# Changes to a nanobody designed against an actinomycete transcriptional regulator

The target is a helix-turn-helix transcriptional regulator from Actinomycetes.

Target sequence: MTDGRQPARPEIKPFCPYYGAAMSLLSKRWAGEILRALVVGPMRFGDFAATIPGITDRVLSQRLKDLEAAELVSREVQPSTPVRIDYRLTPGGEALGAVLLHLNGWALKWITVPGDRSHDRGS

Starting nanobody, numbered sequentially along the chain: QVQLQESGGGLVQAGGSLRLSCKASGILLKDYIVTWYRQAPGKERELVALIFIDGNTFTVDSVKGRFTISRDNVQNTVYLEMNNLKPEDTAVYYCNAFDIARDKHYWGQGTQVTVSS

Computed backbone of the complex, before any changes:
């Protein structure tokens, strides 16, 4: 017969500043969606609107600048005529993209969106 | 009503220097990706250098270290400083302003650079 004692709870530590910084970045509107879109490959500026309905050019421009400053996205010059500017994930951005793919998989299973019956859990 | 005007071309001896200017009216170049292209006779137009809105630059390998692109926002002008010129740099040089959000390009008329040996 086991006794009724439970193991002590582990000590709760404050989040480290790195986790807080990551969450702050991802909380900016469209940041996660831009990174998720780039997981499949490089994109031109105009390609994001087809993938992220509702994003404006101004917000897209600012988010891409934010993600470049965070070293998660880079601009690449394709020296064609006329020039083509591609956005792609850096190695750090690819690592975060893998996390976002797992988040996407979790959301498909556990998140209910209005009007979507594909996630009926009461079968 | 958008106009780009290149100037500063001409004839120069090999090893010499020129500075090309691209002055705009109807737009502010600080809001555009500005690119210098060149086209030699019988060849396709090719990218030489560009300056992003944030001021970062890109230069192709064939002119790296010899050509420098810069922008003066007060004069609404973009420059191409060309040093140690070679006969293979002989071309018509074109300025281009690219509105990346609208996928729209504005072109200048070009300026001739001729480098004699």
């Amino acid at each position: 017969m086991t006794d009724g004692r439970q193991p002590a709870r582990p000590e709760i530590k404050p989040f480290c500043p790195y986790y807080g910084a990551a969450m702050s970045l991802l909380s900016k509107r469209w940041a996660g969606e831009i990174l998720r879109a780039l997981v499949v490959g490089p994109m031109r500026f105009g390609d994001f609107a087809a993938t992220i309905p509702g994003i404006t050019d101004r917000v897209l421009s600012q988010r891409l600048k934010d993600l470049e400053a965070a070293e998660l996205v880079s601009r690449e010059v394709q020296p064609s005529t006329p020039v083509r500017i591609d956005y792609r994930l850096t190695p750090g951005g690819e690592a975060l993209g893998a996390v976002l793919l797992h988040l996407n998989g979790w959301a498909l299973k556990w998140i209910t969106v209005p009007g979507d019956r594909s996630h009926d859990r009461g079968s | 009503q958008v106009q780009l005007q290149e100037s500063g071309g001409g004839l120069v001896q090999a090893g010499g220097s020129l500075r090309l200017s691209c002055k705009a009216s109807g737009i502010l170049l600080k809001d555009y990706i500005v690119t210098w292209y060149r086209q030699a006779p019988g060849k396709e137009r090719e990218l030489v250098a560009l300056i992003f809105i944030d001021g970062n630059t890109f230069t192709v390998d064939s002119v790296k270290g010899r050509f420098t692109i810069s922008r003066d926002n007060v004069q609404n002008t973009v420059y191409l400083e060309m040093n140690n010129l070679k006969p293979e740099d002989t071309a018509v040089y074109y300025c281009n302003a690219f509105d990346i959000a609208r996928d729209k390009h504005y072109w200048g008329q070009g300026t001739q650079v001729t480098v004699s040996s």

All structures and binding outcomes described here are computational predictions, and none comes from an assay.

## T35I and L50F

For T35I with L50F, predicted binding to the target is much lower. In the starting design, the binder's T35 (CDR1) grazes target V83, and its L50 (CDR2) rests against V77 on a target strand. The mutant has no reliable modelled pose. Both changes add bulk and may crowd the interface, but their effects cannot be separated here. The starting design remains the current lead.

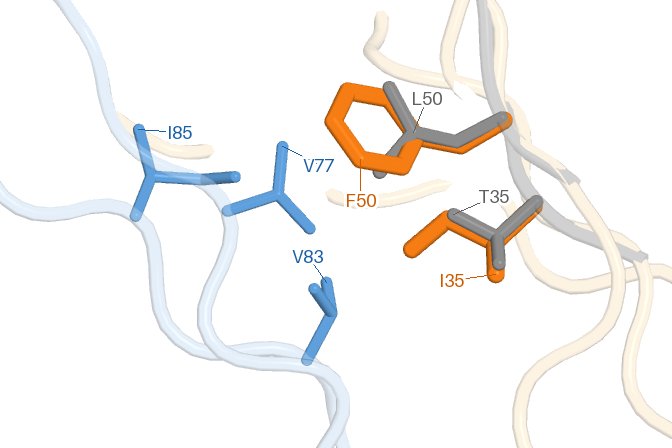
L50F and T35I, overlaid on the earlier pose near target V77, V83 and I85, with old side chains gray, new ones orange and target residues blue. Each close-up shows one of several predicted models, with close polar atoms joined by dashes; a bond that most other predictions lack is treated as absent in the text.

## D54S and I100L

Predicted binding strength for the D54S/I100L mutant seems far lower than for the current lead. Binder D54 (CDR2) forms a salt bridge with target R75, though it also lies near the like-charged E68. Binder I100 (CDR3) lies against target F45 and I85. Serine cannot keep the charge pairing, and leucine branches differently from isoleucine, so either could explain why no dependable pose emerges. Neither is kept.

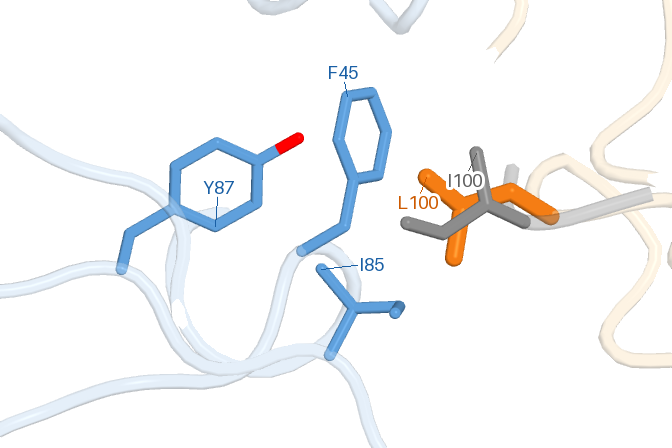
I100L, overlaid on the earlier pose beside target F45, I85 and Y87.

## L50I

Should the binder carry L50I, its affinity for the target is predicted to fall sharply. Isoleucine matches leucine in size and hydrophobicity, yet this change alone leaves the complex without a credible pose. The contact with target V77 therefore seems sensitive to shape, perhaps because isoleucine branches closer to the backbone. L50 stays.

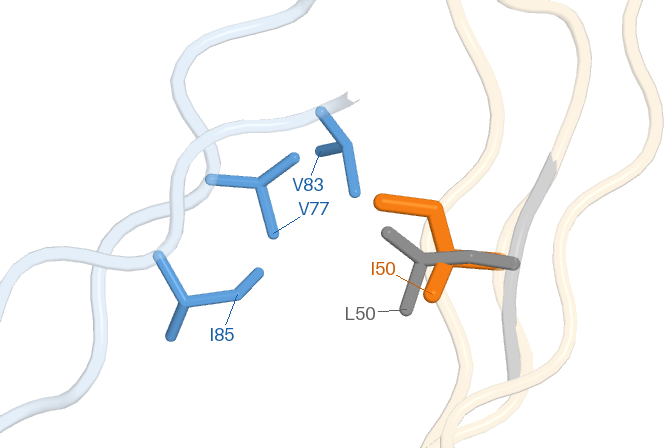
L50I, overlaid on the earlier pose near target V77, V83 and I85.

## I33V and I100D

For I33V with I100D, predicted binding is higher. Binder I33 (CDR1) only brushes target I85, whereas the smaller valine settles against it. D100 gives up the isoleucine's contact with I85 but still touches F45, and gains a salt bridge and a backbone hydrogen bond with R44 in a target loop. Binder A101 loses contact with target D57. Closer packing and the new charge pair could each contribute, and both changes enter the current lead.

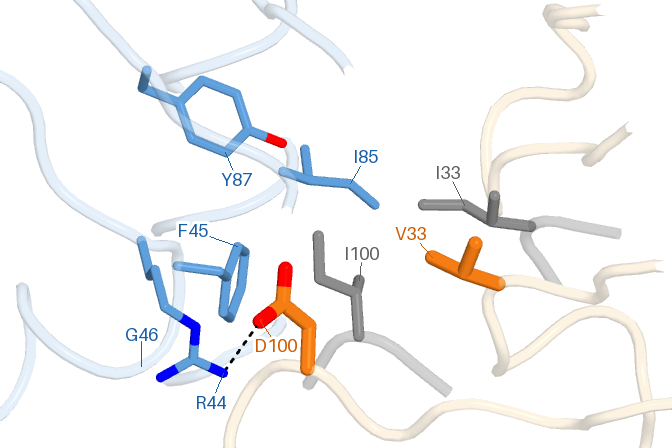
I100D and I33V with target R44, F45, G46, I85 and Y87.

## F52I and D103Y

Computed binding strength for the F52I/D103Y mutant seems far lower than for the current lead, and its placement on the target is uncertain. The ring of binder F52 (CDR2) spans the target strand residues R75, V77 and I85, a surface that isoleucine probably covers less well. D103Y, in CDR3, also removes a negative charge that lies against target R44. Both changes are dropped.

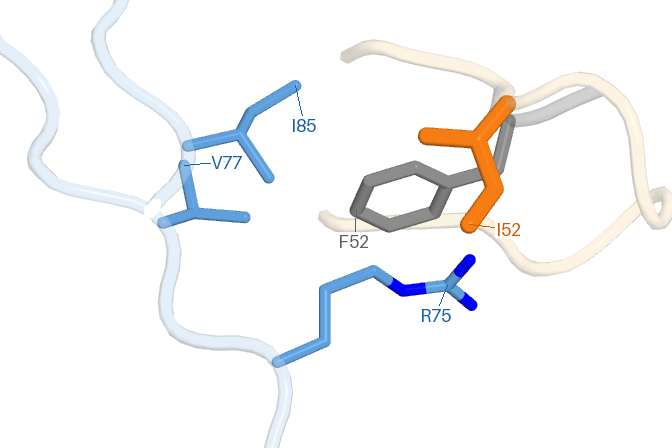
F52I, overlaid on the earlier pose beside target R75, V77 and I85.

## D54S and D100L

Should the binder carry D54S and D100L, its affinity is expected to drop steeply. In the current lead, these aspartates pair with target R75 and R44, respectively. Neither replacement can form a salt bridge, which may be why the mutant finds no convincing pose, although the loss cannot be assigned to either site. Both aspartates stay.

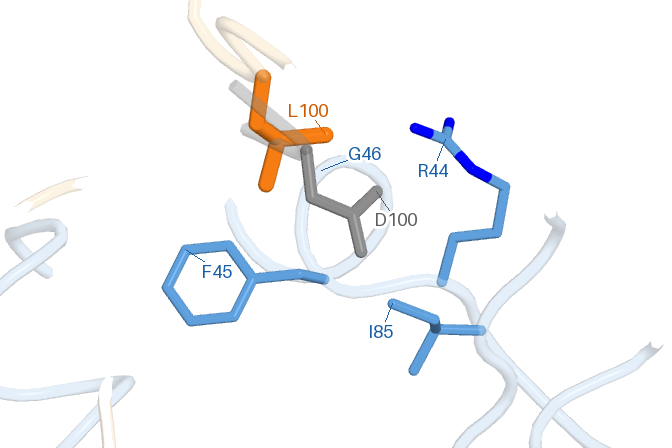
D100L, overlaid on the earlier pose near target R44, F45, G46 and I85.

## F98W and D100Y

For F98W with D100Y, modelled binding is much lower. Binder F98 (CDR3) contacts V83 in a target loop, while D100 engages R44 and F45. The mutant puts larger rings at both positions and removes the acid facing R44. Crowding is a plausible cause, but there is no trustworthy pose to confirm it. The current lead is unchanged.

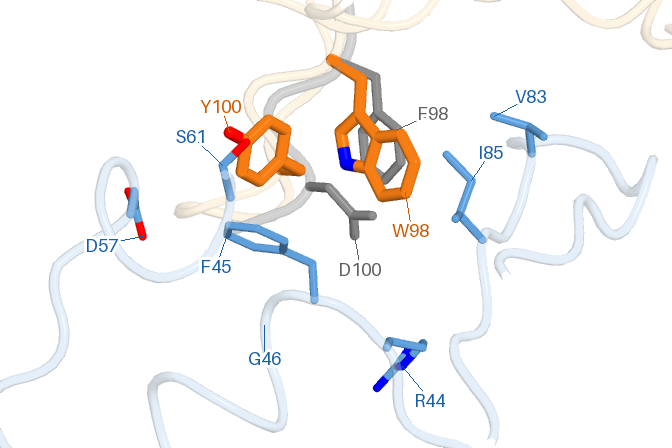
D100Y and F98W with target residues including R44, F45, V83 and I85.

## D54W and F58K

Predicted binding strength for the D54W/F58K mutant seems far below that of the current lead, with no well-defined pose. Tryptophan replaces the binder's salt bridge to target R75 with a bulky neutral ring. Lysine puts a charge where binder F58 (CDR2) makes a nonpolar contact with target V77. Either mismatch could account for the result, and neither change is kept.

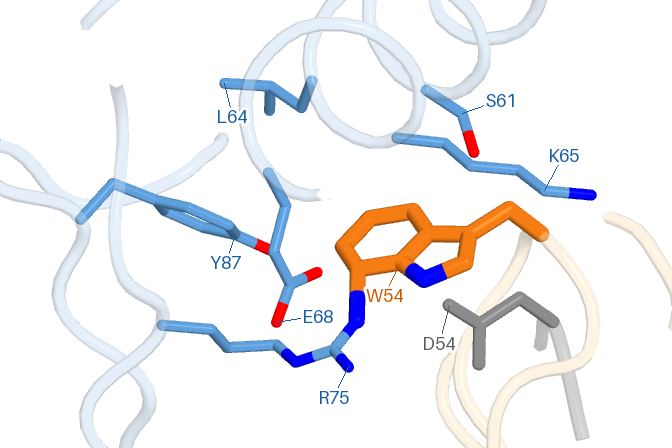
D54W among target residues including K65, E68 and R75.

## I53Q

Should the binder carry I53Q, its affinity is predicted to rise. Neither residue at this CDR2 position makes lasting contact with the target. Elsewhere, binder F98 loses its contact with target V83, and D100 loses its salt bridge and backbone hydrogen bond to R44. The contacts do not explain the gain, which may reflect an indirect effect on loop shape. Q53 joins the current lead.

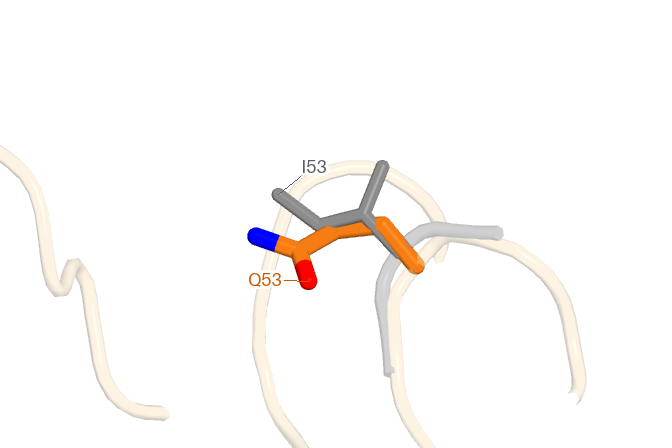
I53Q, with no target residue close enough to be drawn.

## F98L and D100I

For F98L with D100I, predicted binding is lower. Binder F98 now lies against target I85, and the smaller leucine only skims I85 and V83. Isoleucine, the original residue at position 100, touches target F45 as the aspartate does. Looser packing at 98 is the visible difference, though the lost charge at 100 may also matter. Neither change is carried forward.

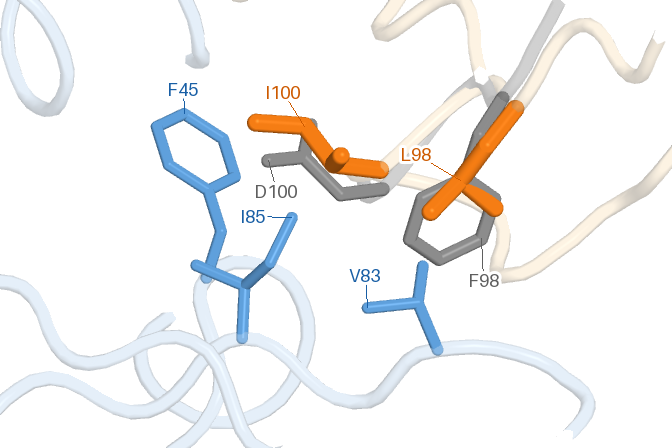
D100I and F98L with target F45, V83 and I85.

## V34A and N56E

Computed binding strength for the V34A/N56E mutant seems higher than for the current lead. Binder position 34 (CDR1) has no persistent target contact before or after. In CDR2, N56 makes only glancing contact with target R75, whereas E56 forms a salt bridge with it, despite lying near the like-charged E68. Binder D54 also gains contact with K65 on a target helix. Another acid at R75 is a plausible source of the gain, but V34A may contribute. Both changes pass into the current lead.

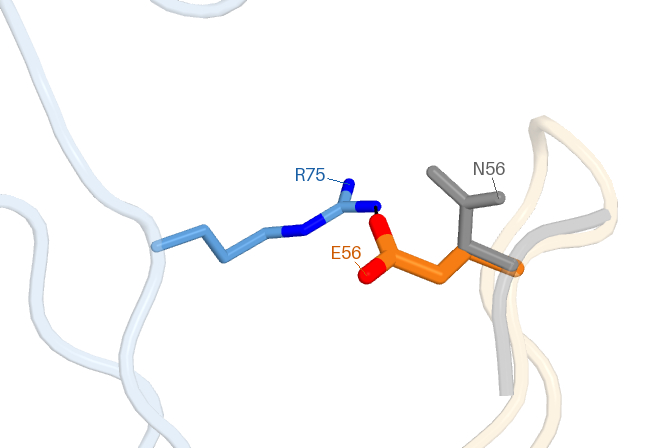
N56E beside target R75.

## F52W and F98I

Should the binder carry F52W and F98I, its affinity is expected to fall sharply. Both binder phenylalanines touch target I85, and F52 also covers R75 and V77. One site grows while the other loses its ring, which may spoil the fit around I85. With no reliable pose, the cause stays open, and both phenylalanines are retained.

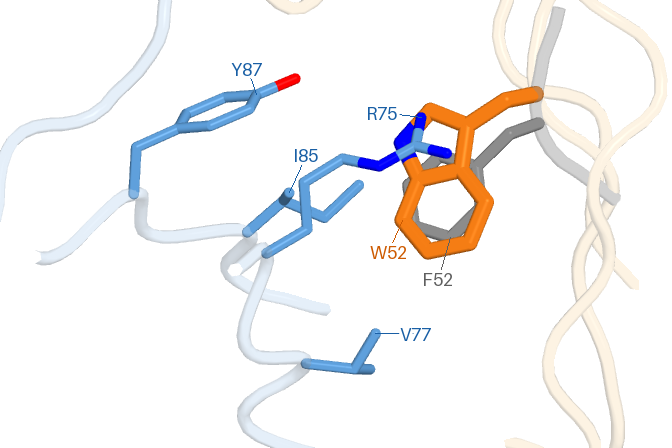
F52W with target R75, V77, I85 and Y87.

## L50I and D100Q

For L50I with D100Q, predicted binding is much lower, and no clear pose emerges. Binder L50 now contacts both V77 and V83 of the target. D100 lies against target F45 and forms a backbone-to-backbone hydrogen bond with G46. Because L50I alone is strongly unfavorable in the starting design, it could suffice here, so the mutant says little about glutamine at 100. Both changes are discarded.

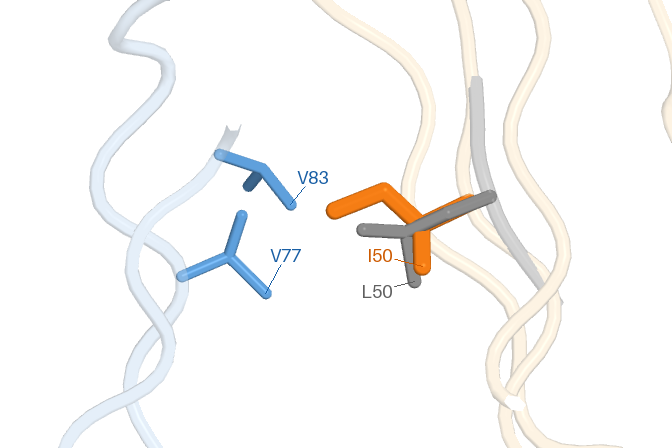
L50I, overlaid on the earlier pose beside target V77 and V83.

## F52L and D54Q

Modelled binding strength for the F52L/D54Q mutant seems far lower than for the current lead. Leucine removes the ring that spans target R75, V77 and I85, and glutamine removes a charge that pairs with R75 next to K65. Disturbing both contacts with the same arginine may explain why the binder cannot be placed with confidence. The current lead stands.

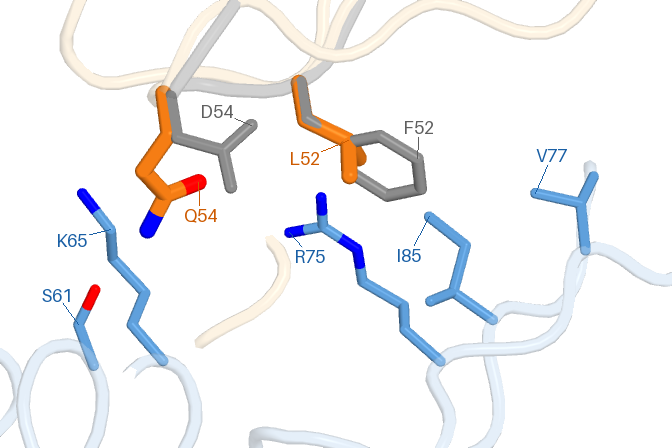
F52L and D54Q, overlaid on the earlier pose near target S61, K65, R75, V77 and I85.

## L50F

Should the binder carry L50F alone, its affinity is predicted to fall steeply. No dependable pose remains once a ring replaces the leucine against target V77 and V83. Together with L50I, this suggests that hydrophobicity is not enough here and that the site suits leucine's particular size and branching. L50 is kept.

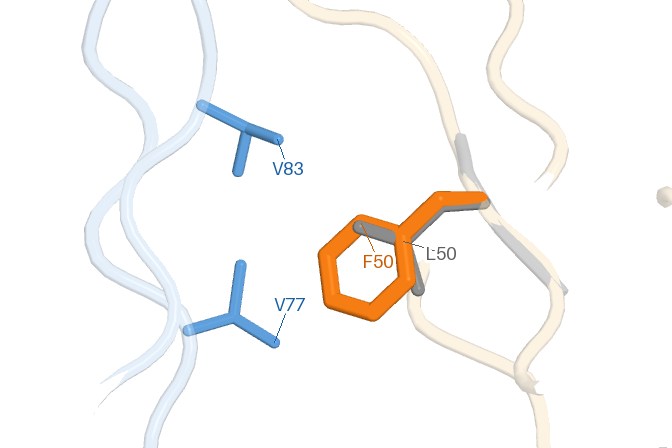
L50F, overlaid on the earlier pose beside target V77 and V83.

## D100F

For D100F, computed binding is much lower. The binder's phenylalanine lies against target F45, I85 and Y87, a broader nonpolar contact than the aspartate makes, but the backbone hydrogen bond with G46 is absent. The ring may shift CDR3, or the negative charge may be useful near target R44 even without a direct salt bridge. D100 stays.

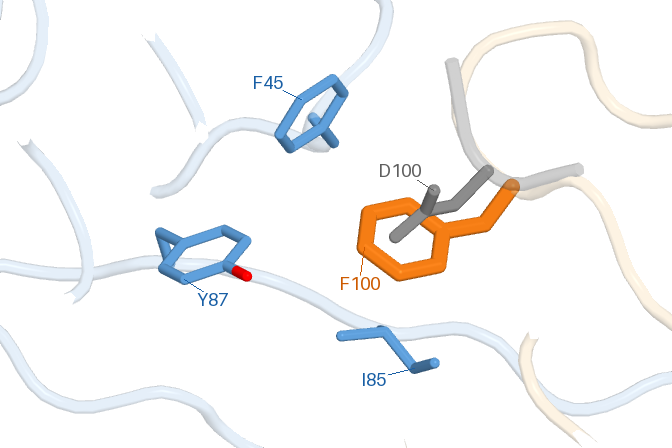
D100F with target F45, I85 and Y87.

## V33I and D54Q

Predicted binding strength for the V33I/D54Q mutant seems lower than for the current lead. Binder I33 contacts target I85 as valine does. Q54 still touches target K65 and gains a hydrogen bond to S61, but loses the salt bridge with R75, the likelier cause of the decline. The drop is milder than with F52L/D54Q, hinting that F52L contributes to that larger loss. Neither change is adopted.

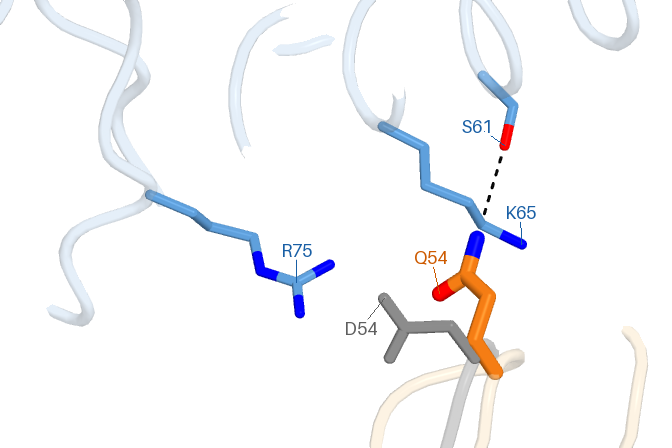
D54Q with target S61, K65 and R75.

## F98Y

Should the binder carry F98Y, its affinity is predicted to hold roughly steady. Tyrosine rests against target I85 as phenylalanine does, so the added hydroxyl appears tolerated but brings no evident benefit. The current lead keeps F98.

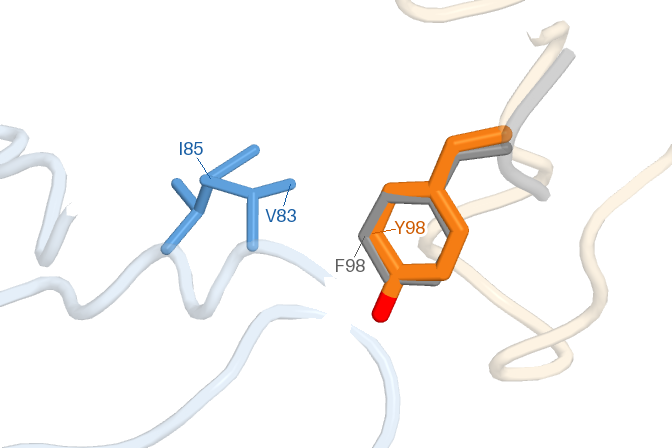
F98Y with target V83 and I85.

## The final design and what the target favors

The best design overall carries I33V, V34A, I53Q, N56E and I100D. Its modelled interface is well defined, and its predicted binding is far stronger than that of the starting design.

Final sequence: QVQLQESGGGLVQAGGSLRLSCKASGILLKDYVATWYRQAPGKERELVALIFQDGETFTVDSVKGRFTISRDNVQNTVYLEMNNLKPEDTAVYYCNAFDDARDKHYWGQGTQVTVSS

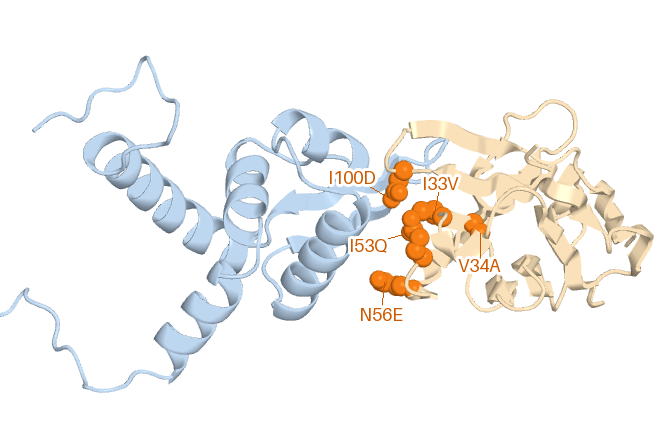
The whole final complex, with the target pale blue, the binder pale orange and side chains that differ from the start as orange spheres.

The predictions favor closely fitted nonpolar side chains over target V77, V83 and I85, supplied by binder V33, L50, F52, F58 and F98. Leucine is preferred to isoleucine or phenylalanine at 50, and either phenylalanine or tyrosine suits 98. Every mutant that replaces F52 fares much worse, though each carries a second change. Binder Y37, R45, L47 and H105 hold the target loop from P79 to V83, but are never varied.

Around this patch, the predictions favor complementary charges. Binder D54 and E56 pair with target R75, D103 with R44, and R102 with D57. Aspartate suits binder position 100, beside target F45 and G46. Glutamine is favored over isoleucine at 53, for reasons the contacts do not reveal.

The changes to avoid, on these predictions, are reshaping L50, placing an aromatic ring at 100 and, less certainly, replacing F52 or removing the acid at 54.